The target is a bacterial four helix bundle protein.

Target sequence: MNVKTFKDLIVWQKAHKLTLEIYKATKIFPKEEKFGIVSQIRRSSSAIPTNIVEGFKRRTTRDYLHFINIADASLEETKYLLLLAHDLGYLKDKEYKELLCDYEEISRMIGVLEKSLKHRL

Starting nanobody, numbered sequentially along the chain: QVQLVESGGGLVQPGGSLRLSCAASGFTFSDSRMIWVRQAPGKGPEWIAYIESDGYTSRDDSTKGRFTISRDNAKNTLYLQMTSLKPEDTALYYCARDEDGLLRSDYRGPGTQVTVSS

This is the structural model for those sequences.
């Protein structure tokens, strides 16, 4: 039986991959940031795919849109924390730019999904 | 009434090139995100590339820049230009209309076989 799961969502696949990249990138941040920016960005980045999963197969479009909005907000928080990490010297220019571009792609995908869901209300 | 028909597959040697086409009808192609997906025997589907209605294309695909997605909205046709083909690219390639970002869209074509053999 070919059952559709949250793993079939391209936006989830990309968000999950980026969460893994955040965990890798933050391993080399200063130890004093372990409970600071490291904890904050790992939480905000993982919240993106988590809320996509929680919204998937919700009974109503309104409920699905609610979780997608939360994922969108967590994405913006993640983009800010990337900027902060870069300005603090924890991320090199190339790594920061690639991560930002990848999150902007997800932001675009979320925007398209939000528009689609709003038209169904 | 949605119809998607892929063509351009075939047998090719490693390092070769192929251009896949997907002819679309029964929906407003120019307003749709379109996706190329491949599936090797016994494996789950793998998205290759997507292209938005405005031409924006996916980033960081598994082909590392060897495959380029494009669309011609006037001809209702989606393309996948494949270069530097490798044996691991052997699979059934199909196009799909976006279904809220789902890899396993119900609106897909039957696919075209690409076989890369050395």
């Amino acid at each position: 039986m070919n059952v559709k799961t949250f793993k079939d969502l391209i936006v989830w696949q990309k968000a999950h991959k980026l969460t893994l990249e955040i965990y890798k990138a933050t391993k080399i941040f200063p130890k004093e940031e372990k409970f600071g920016i490291v904890s904050q960005i790992r939480r905000s980045s993982s919240a993106i795919p988590t809320n996509i999963v929680e919204g998937f197969k919700r009974r109503t479009t309104r409920d699905y849109l609610h979780f997608i909005n939360i994922a969108d907000a967590s994405l913006e928080e993640t983009k800010y924390l990337l900027l902060l990490a870069h300005d603090l010297g924890y991320l090199k220019d190339k790594e920061y730019k690639e991560l930002l571009c990848d999150y902007e792609e997800i932001s675009r995908m979320i925007g398209v999904l939000e528009k689609s869901l709003k038209h169904r209300l | 009434q949605v119809q998607l028909v892929e063509s351009g597959g075939g047998l090719v040697q490693p390092g070769g090139s192929l251009r896949l086409s997907c002819a679309a009808s029964g929906f407003t192609f120019s307003d749709s995100r379109m996706i190329w997906v491949r599936q090797a025997p016994g494996k789950g589907p793998e998205w290759i590339a997507y292209i938005e209605s405005d031409g924006y294309t996916s980033r960081d695909d598994s082909t590392k820049g060897r495959f380029t997605i494009s669309r011609d909205n006037a001809k209702n046709t989606l393309y996948l230009q494949m270069t530097s083909l490798k044996p691991e690219d052997t699979a059934l390639y199909y196009c799909a209309r976006d279904e809220d970002g789902l890899l396993r869209s119900d609106y897909r074509g039957p696919g075209t076989q690409v076989t890369v053999s050395s």

All structures and binding changes described here are predictions from a computational model, not experimental observations.

## Mutant 1: R33F

The binder's R33, in CDR1, only grazes target M109 and V112. With phenylalanine there, the mutant underperforms the starting design by a wide margin in silico. It has no reliable pose, so contacts cannot explain the loss. The starting design remains the incumbent.

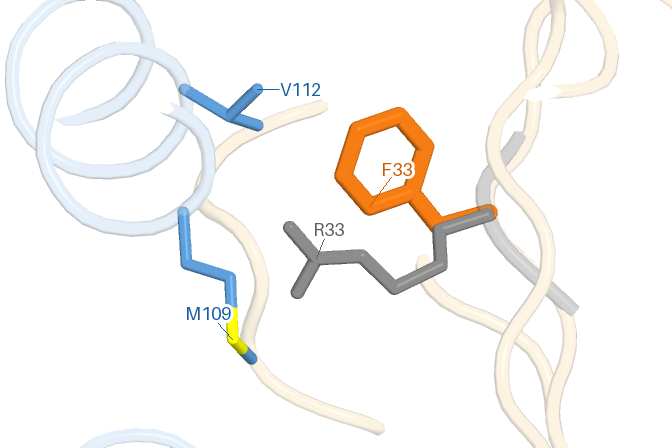
R33F laid onto the earlier design's pose, with the old side chain in gray, the new one in orange and target M109 and V112 in blue. Each close-up shows one of several predicted models, with close polar atoms joined by dashes; the text goes by what most predictions agree on, which may be fewer bonds.

## Mutant 2: Y56W

Tryptophan replaces Y56, a CDR2 residue resting against target E105 and R108. In silico, this mutant badly underperforms the incumbent. W56 keeps both partners and binder P45 gains target M1, but binder L102 and R104 lose their contacts with target D8, including a salt bridge. The larger ring may disturb the fit as far away as CDR3.

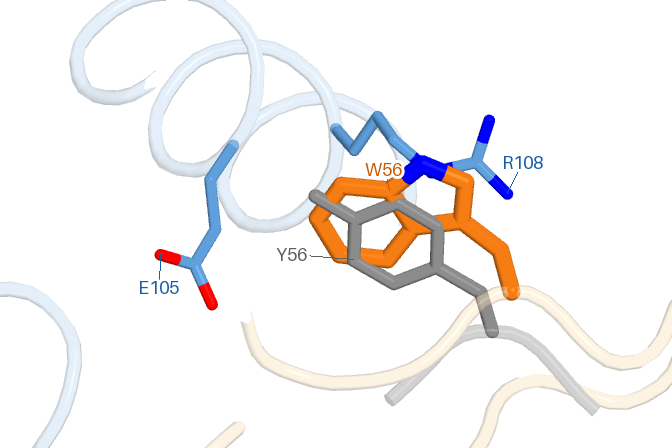
Y56W with target E105 and R108.

## Mutant 3: S58R

S58 in CDR2, which just brushes target E105, becomes arginine. The mutant heavily underperforms in silico and cannot be placed on the target with confidence. A positive charge could in principle pair with the glutamate, but there may be too little room for so long a side chain.

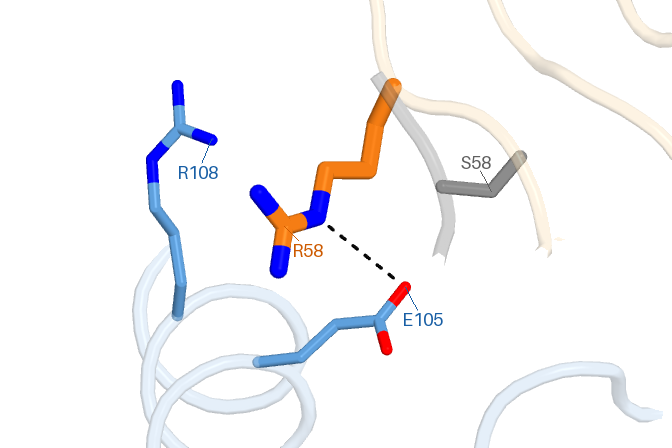
S58R with target E105 and R108.

## Mutant 4: E52Y

The binder's E52, also in CDR2, has only glancing contact with target R108 and V112. Changing it to tyrosine gives a mutant that strongly underperforms in silico. No dependable pose emerges, leaving it unclear whether the lost charge or the added bulk matters more.

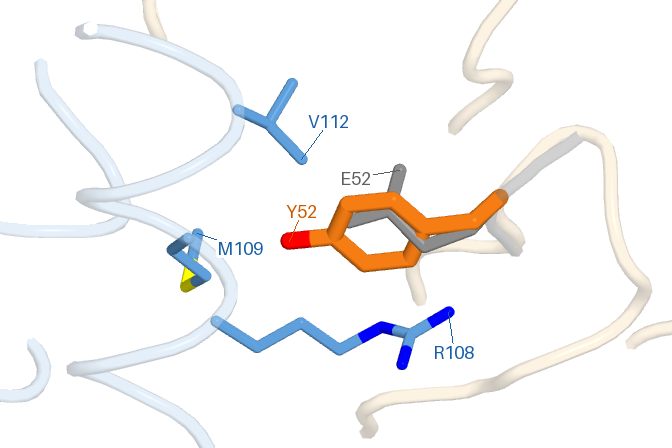
E52Y laid onto the earlier design's pose, with target R108, M109 and V112.

## Mutant 5: Y56R

Arginine takes the place of the CDR2 tyrosine that lies against target E105 and R108. The result underperforms the incumbent by a large margin in silico. R56 still touches target R108, but the pose shifts, and binder D54 loses its salt bridge to that arginine. Repulsion between the neighboring positive charges is a likely cause.

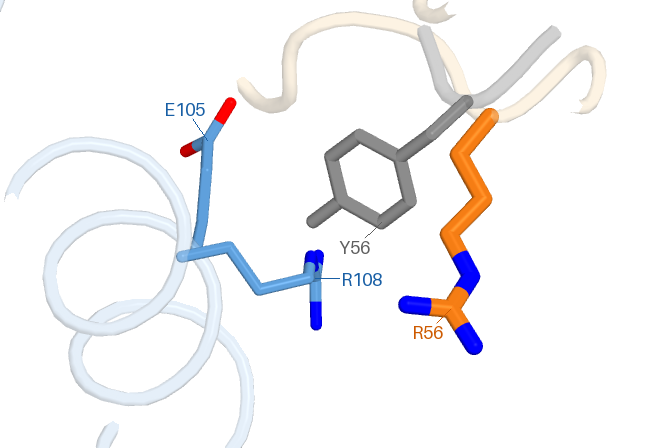
Y56R with target E105 and R108.

## Mutant 6: E99R

This mutation reverses the charge of E99 in CDR3, which forms a salt bridge with target K4. The mutant underperforms in silico. R99 finds no lasting partner and the binder moves, gaining some CDR3 packing but losing the backbone hydrogen bond between its G101 and target I10. The salt bridge may help hold this pose together.

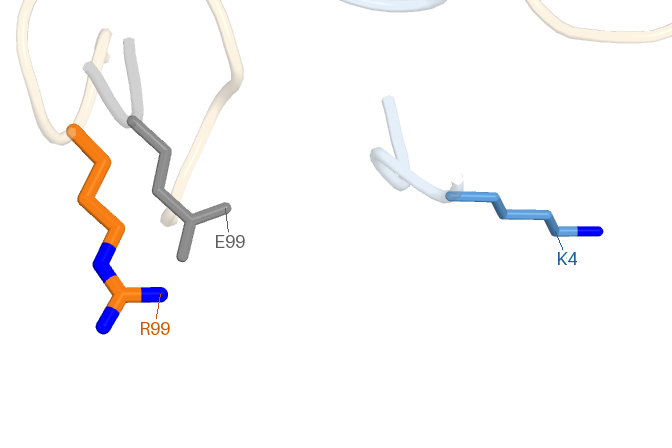
E99R with target K4.

## Mutant 7: E99G

Glycine at binder position 99 removes the side chain that pairs with target K4. In silico, the mutant underperforms the incumbent. The pose shifts, with the same new CDR3 packing on target V3, M109 and L113 that E99R produces. Since both replacements fall behind, the missing glutamate probably matters more than the added positive charge.

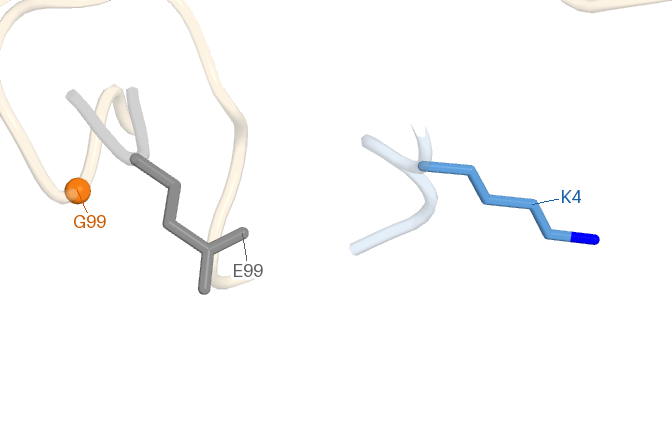
E99G with target K4.

## Mutant 8: S58D

Aspartate replaces the CDR2 serine that sits at the edge of target E105. This mutant underperforms severely in silico, and its placement is uncertain. Two adjacent acids could repel, but arginine also does poorly here, so the position may be sensitive to size as well as charge.

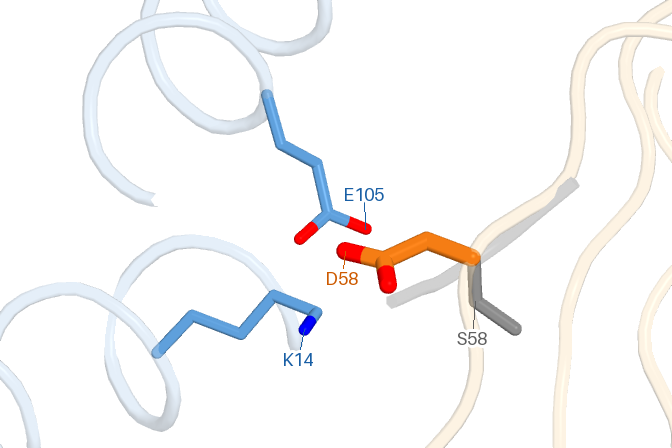
S58D laid onto the earlier design's pose, with target K14 and E105.

## Mutant 9: L103E

L103 in CDR3 leans on target D8 and shares a backbone-to-backbone hydrogen bond with it. With glutamate in its place, the mutant outperforms the starting design in silico and becomes the incumbent, so L103E is carried forward.

In a shifted pose, E103 lies against target L9 and I10 and hydrogen bonds to the backbone of I10 and V11. Binder D100 gains a backbone hydrogen bond to target S116, while binder G101 gives up its bond to target I10, and binder L102 leaves target D8 and L9. Backbone NH groups near the start of a helix often lack partners, and a carboxylate suits them well, which plausibly explains the gain.

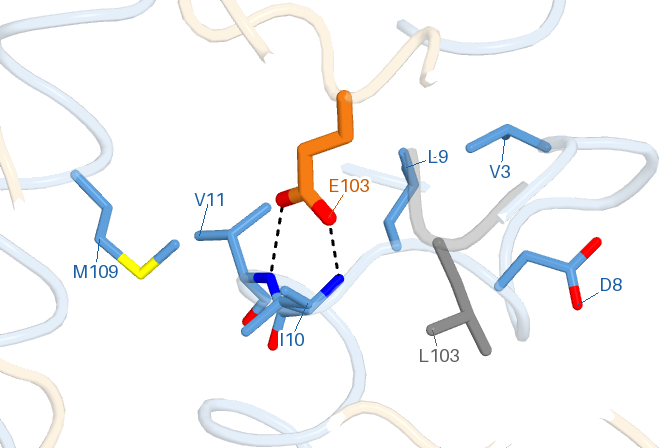
L103E, with the old binder laid onto the new pose, among target V3, D8, L9, I10, V11 and M109.

## Mutant 10: G101T

In the new incumbent, G101 of CDR3 skims target V112, L113 and S116. Threonine here greatly underperforms in silico. With no trustworthy pose to inspect, the reason is a guess: the loop may need glycine's small size or its backbone freedom.

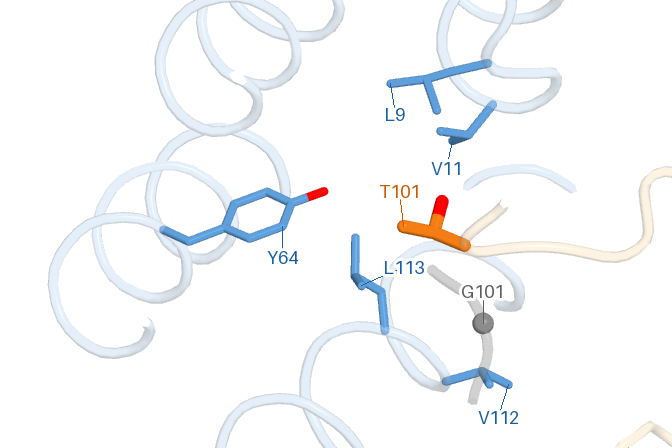
G101T with target L9, V11, Y64, V112 and L113.

## Mutant 11: Y56A

Alanine removes the ring that binder Y56 lays against target E105 and R108. In silico, the mutant underperforms by a long way, and it yields no convincing pose. Together with the tryptophan and arginine results, this suggests that the site favors an uncharged side chain of about tyrosine's size and shape.

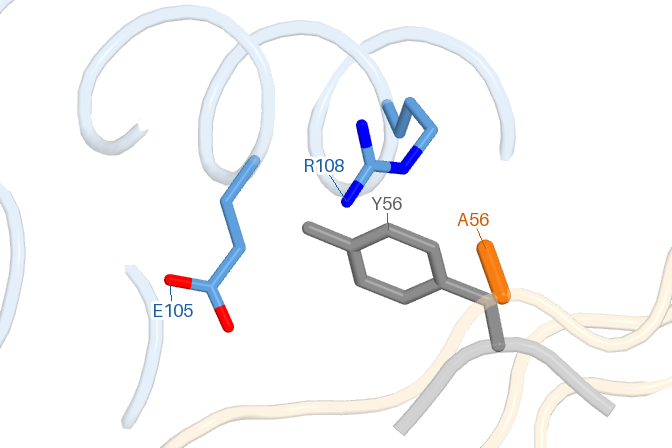
Y56A with target E105 and R108.

## Mutant 12: R59L

R59 in CDR2 forms salt bridges with target E98 and D102, presses against C101 and E105, and hydrogen bonds through its own backbone to target K14 and E105. The leucine mutant sharply underperforms the incumbent in silico.

L59 makes no persistent contact. Binder S58 picks up hydrogen bonds to target K14 and E105, and the salt bridge to target K17 passes from binder D60 to D61. These adjustments apparently cannot replace a long, positive side chain on an acidic surface.

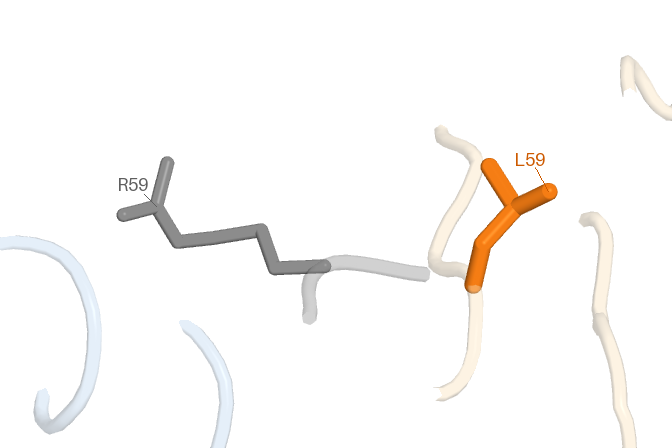
R59L, with the old binder laid onto the new pose and no target residue near enough to draw.

## Mutant 13: S105F

Phenylalanine replaces S105, a CDR3 residue in marginal contact with target M1. The mutant outperforms the incumbent in silico and takes its place, carrying L103E/S105F forward.

F105 settles against target I10, and binder Y107 gains packing with target M1. Binder I35 and Y50 lose contact with I10, and the salt bridge from binder D60 to target K17 goes too. The aromatic ring probably covers the hydrophobic isoleucine well enough to outweigh those losses.

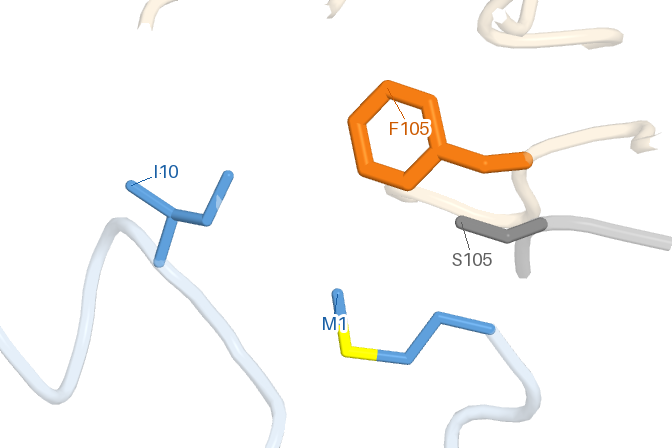
S105F with target M1 and I10.

## Mutant 14: R59F

The CDR2 arginine that pairs with target E98 and D102, and also contacts K14, C101 and E105, becomes phenylalanine. In silico, this mutant underperforms drastically. F59 merely grazes target K14, and binder Y50 loses its hydrogen bond to target E105, although binder S58 gains one. Like leucine, the ring offers bulk without charge, which seems a poor match for this acidic patch.

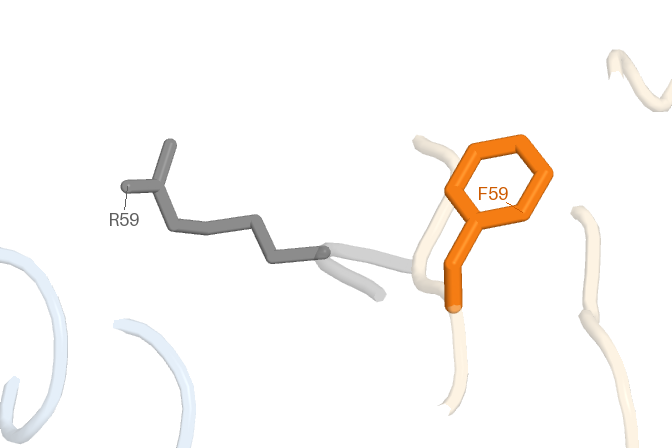
R59F, with the old binder laid onto the new pose and no target residue within drawing range.

## Mutant 15: S58G

Glycine strips the side chain from binder S58, which lightly touches target E105. The mutant underperforms the incumbent in silico. G58 keeps the same faint contact and binder L102 gains target L113, so the contacts do not account for the drop. Serine may help keep CDR2 in shape, whereas glycine would loosen it.

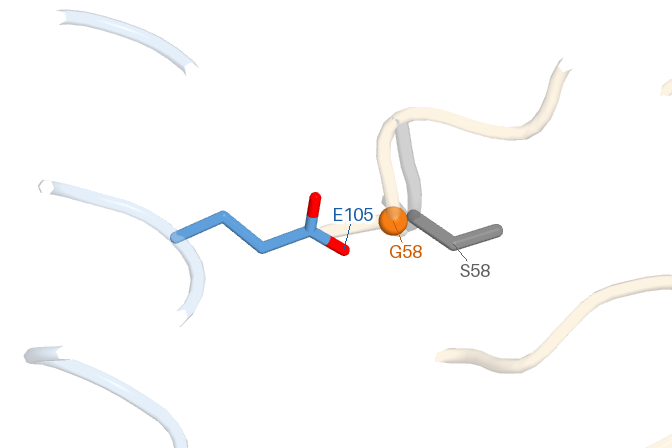
S58G with target E105.

## Mutant 16: E103L

Binder E103, which rests on target L9 and I10 and bonds to the backbone of I10 and V11, reverts to leucine while F105 stays. The reversion underperforms by a wide margin in silico.

L103 packs against target I10 and M109, and binder L102 moves from target L117 and R120 to Y64 and L113. Leucine still finds hydrophobic partners, but its side chain cannot accept hydrogen bonds. This supports the idea that glutamate's value lies in its bonds to the target backbone.

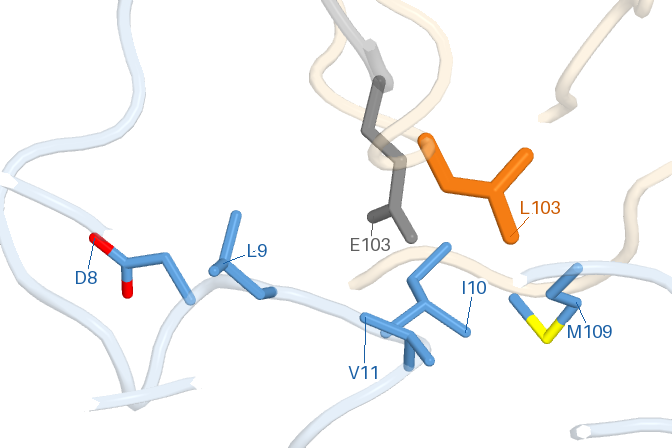
E103L with target D8, L9, I10, V11 and M109.

## Mutant 17: R33L

Leucine replaces the CDR1 arginine that just reaches target M109 and V112. In silico, the mutant heavily underperforms. L33 has no stable target contact, and binder E52 gains a salt bridge to target R108, neither of which explains so large a loss. As phenylalanine also fares badly, R33 may have a structural or electrostatic role within the binder.

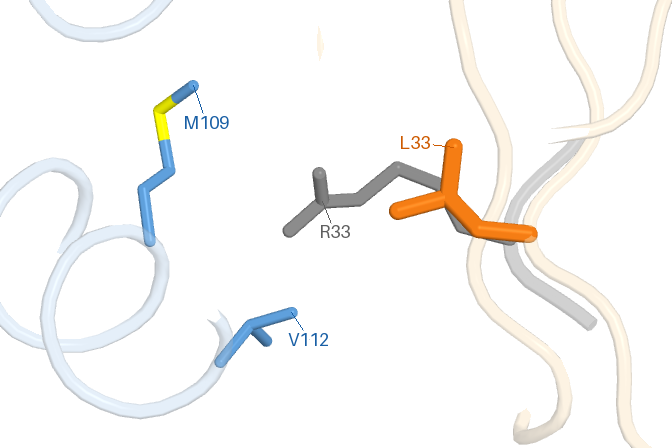
R33L with target M109 and V112.

## Mutant 18: S58H

Binder S58, in slight contact with target E105, changes to histidine. This mutant strongly underperforms the incumbent in silico.

H58 hydrogen bonds to target E105 and packs against both E105 and M109, but its neighbors give way. Binder Y50 loses its hydrogen bond to E105, binder Y56 its packing there, and binder R59 its salt bridge to target E98. Histidine appears to crowd out better interactions, and serine remains ahead of every replacement tried.

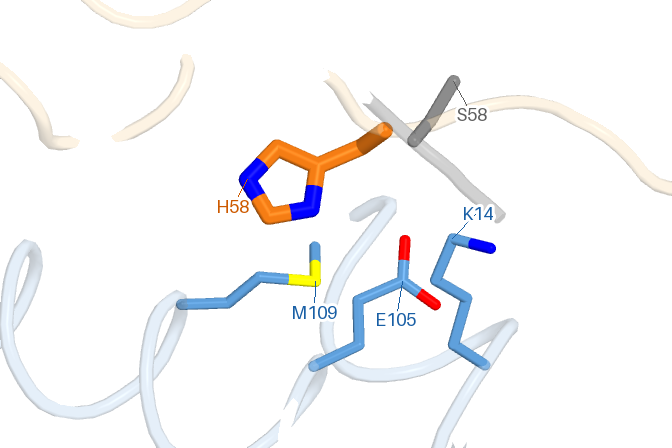
S58H with target K14, E105 and M109.

## Mutant 19: G101V

Valine adds a branched side chain at G101, where CDR3 passes lightly over target V112, L113 and S116. The mutant underperforms severely in silico.

V101 does pack against target L113, but the pose shifts. Binder E103 loses its hydrogen bonds to the backbone of target I10 and V11, and binder D100 loses its bond to target S116. As with threonine, a branched residue probably keeps the loop from seating properly.

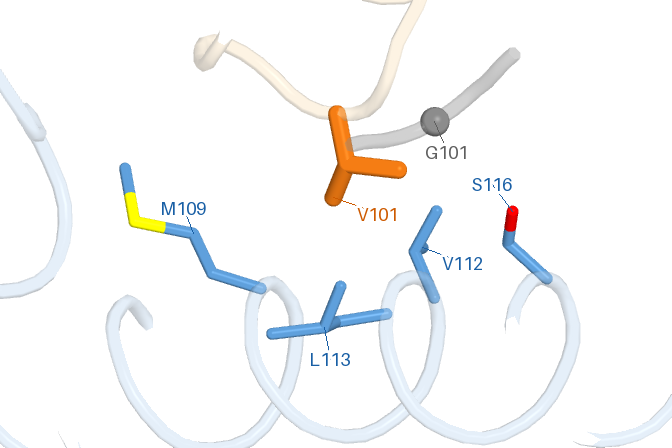
G101V with target M109, V112, L113 and S116.

## The resulting design

The best design is L103E/S105F, from mutant 13. It far outperforms the starting nanobody in silico, and its interface is predicted with confidence.

Final sequence: QVQLVESGGGLVQPGGSLRLSCAASGFTFSDSRMIWVRQAPGKGPEWIAYIESDGYTSRDDSTKGRFTISRDNAKNTLYLQMTSLKPEDTALYYCARDEDGLERFDYRGPGTQVTVSS

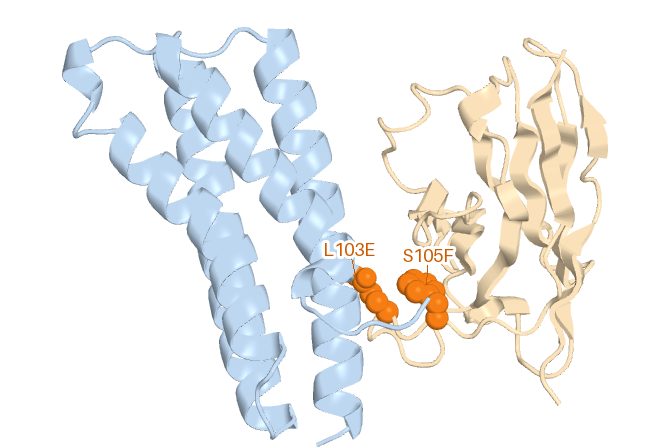
The whole final complex, with the target in pale blue, the binder in pale orange and the side chains changed by L103E/S105F as orange spheres.

## What the predictions favor

Around target L9, I10 and V11, the predictions favor hydrogen bonds to the backbone combined with hydrophobic cover. Glutamate at binder position 103 supplies the bonds, and phenylalanine at 105 covers I10 alongside framework W47. Binder D100 and L102 extend the interface to target S116, L117 and R120, though these two positions and W47 are untested.

Along the target helix running through E98, D102, E105 and R108, the favored residues are those CDR2 starts with: a positive arginine at 59 for the acids, a tyrosine at 56 for packing, and a small serine at 58 that leaves its neighbors room. Binder Y50 adds a hydrogen bond to target E105, and binder D54 a salt bridge to target R108.

The predictions disfavor hydrophobic replacements for binder R33 or R59, a positive charge at 56 beside target R108, and branched side chains in place of binder G101. Binder E52 and E99 are also better kept, although they are tested only in the starting design and E99's salt bridge is absent from the final interface. Light contact alone does not mark a position as free to change: it leaves room for a gain at binder position 105, but every replacement tried at 33, 52, 58 and 101 underperforms in silico.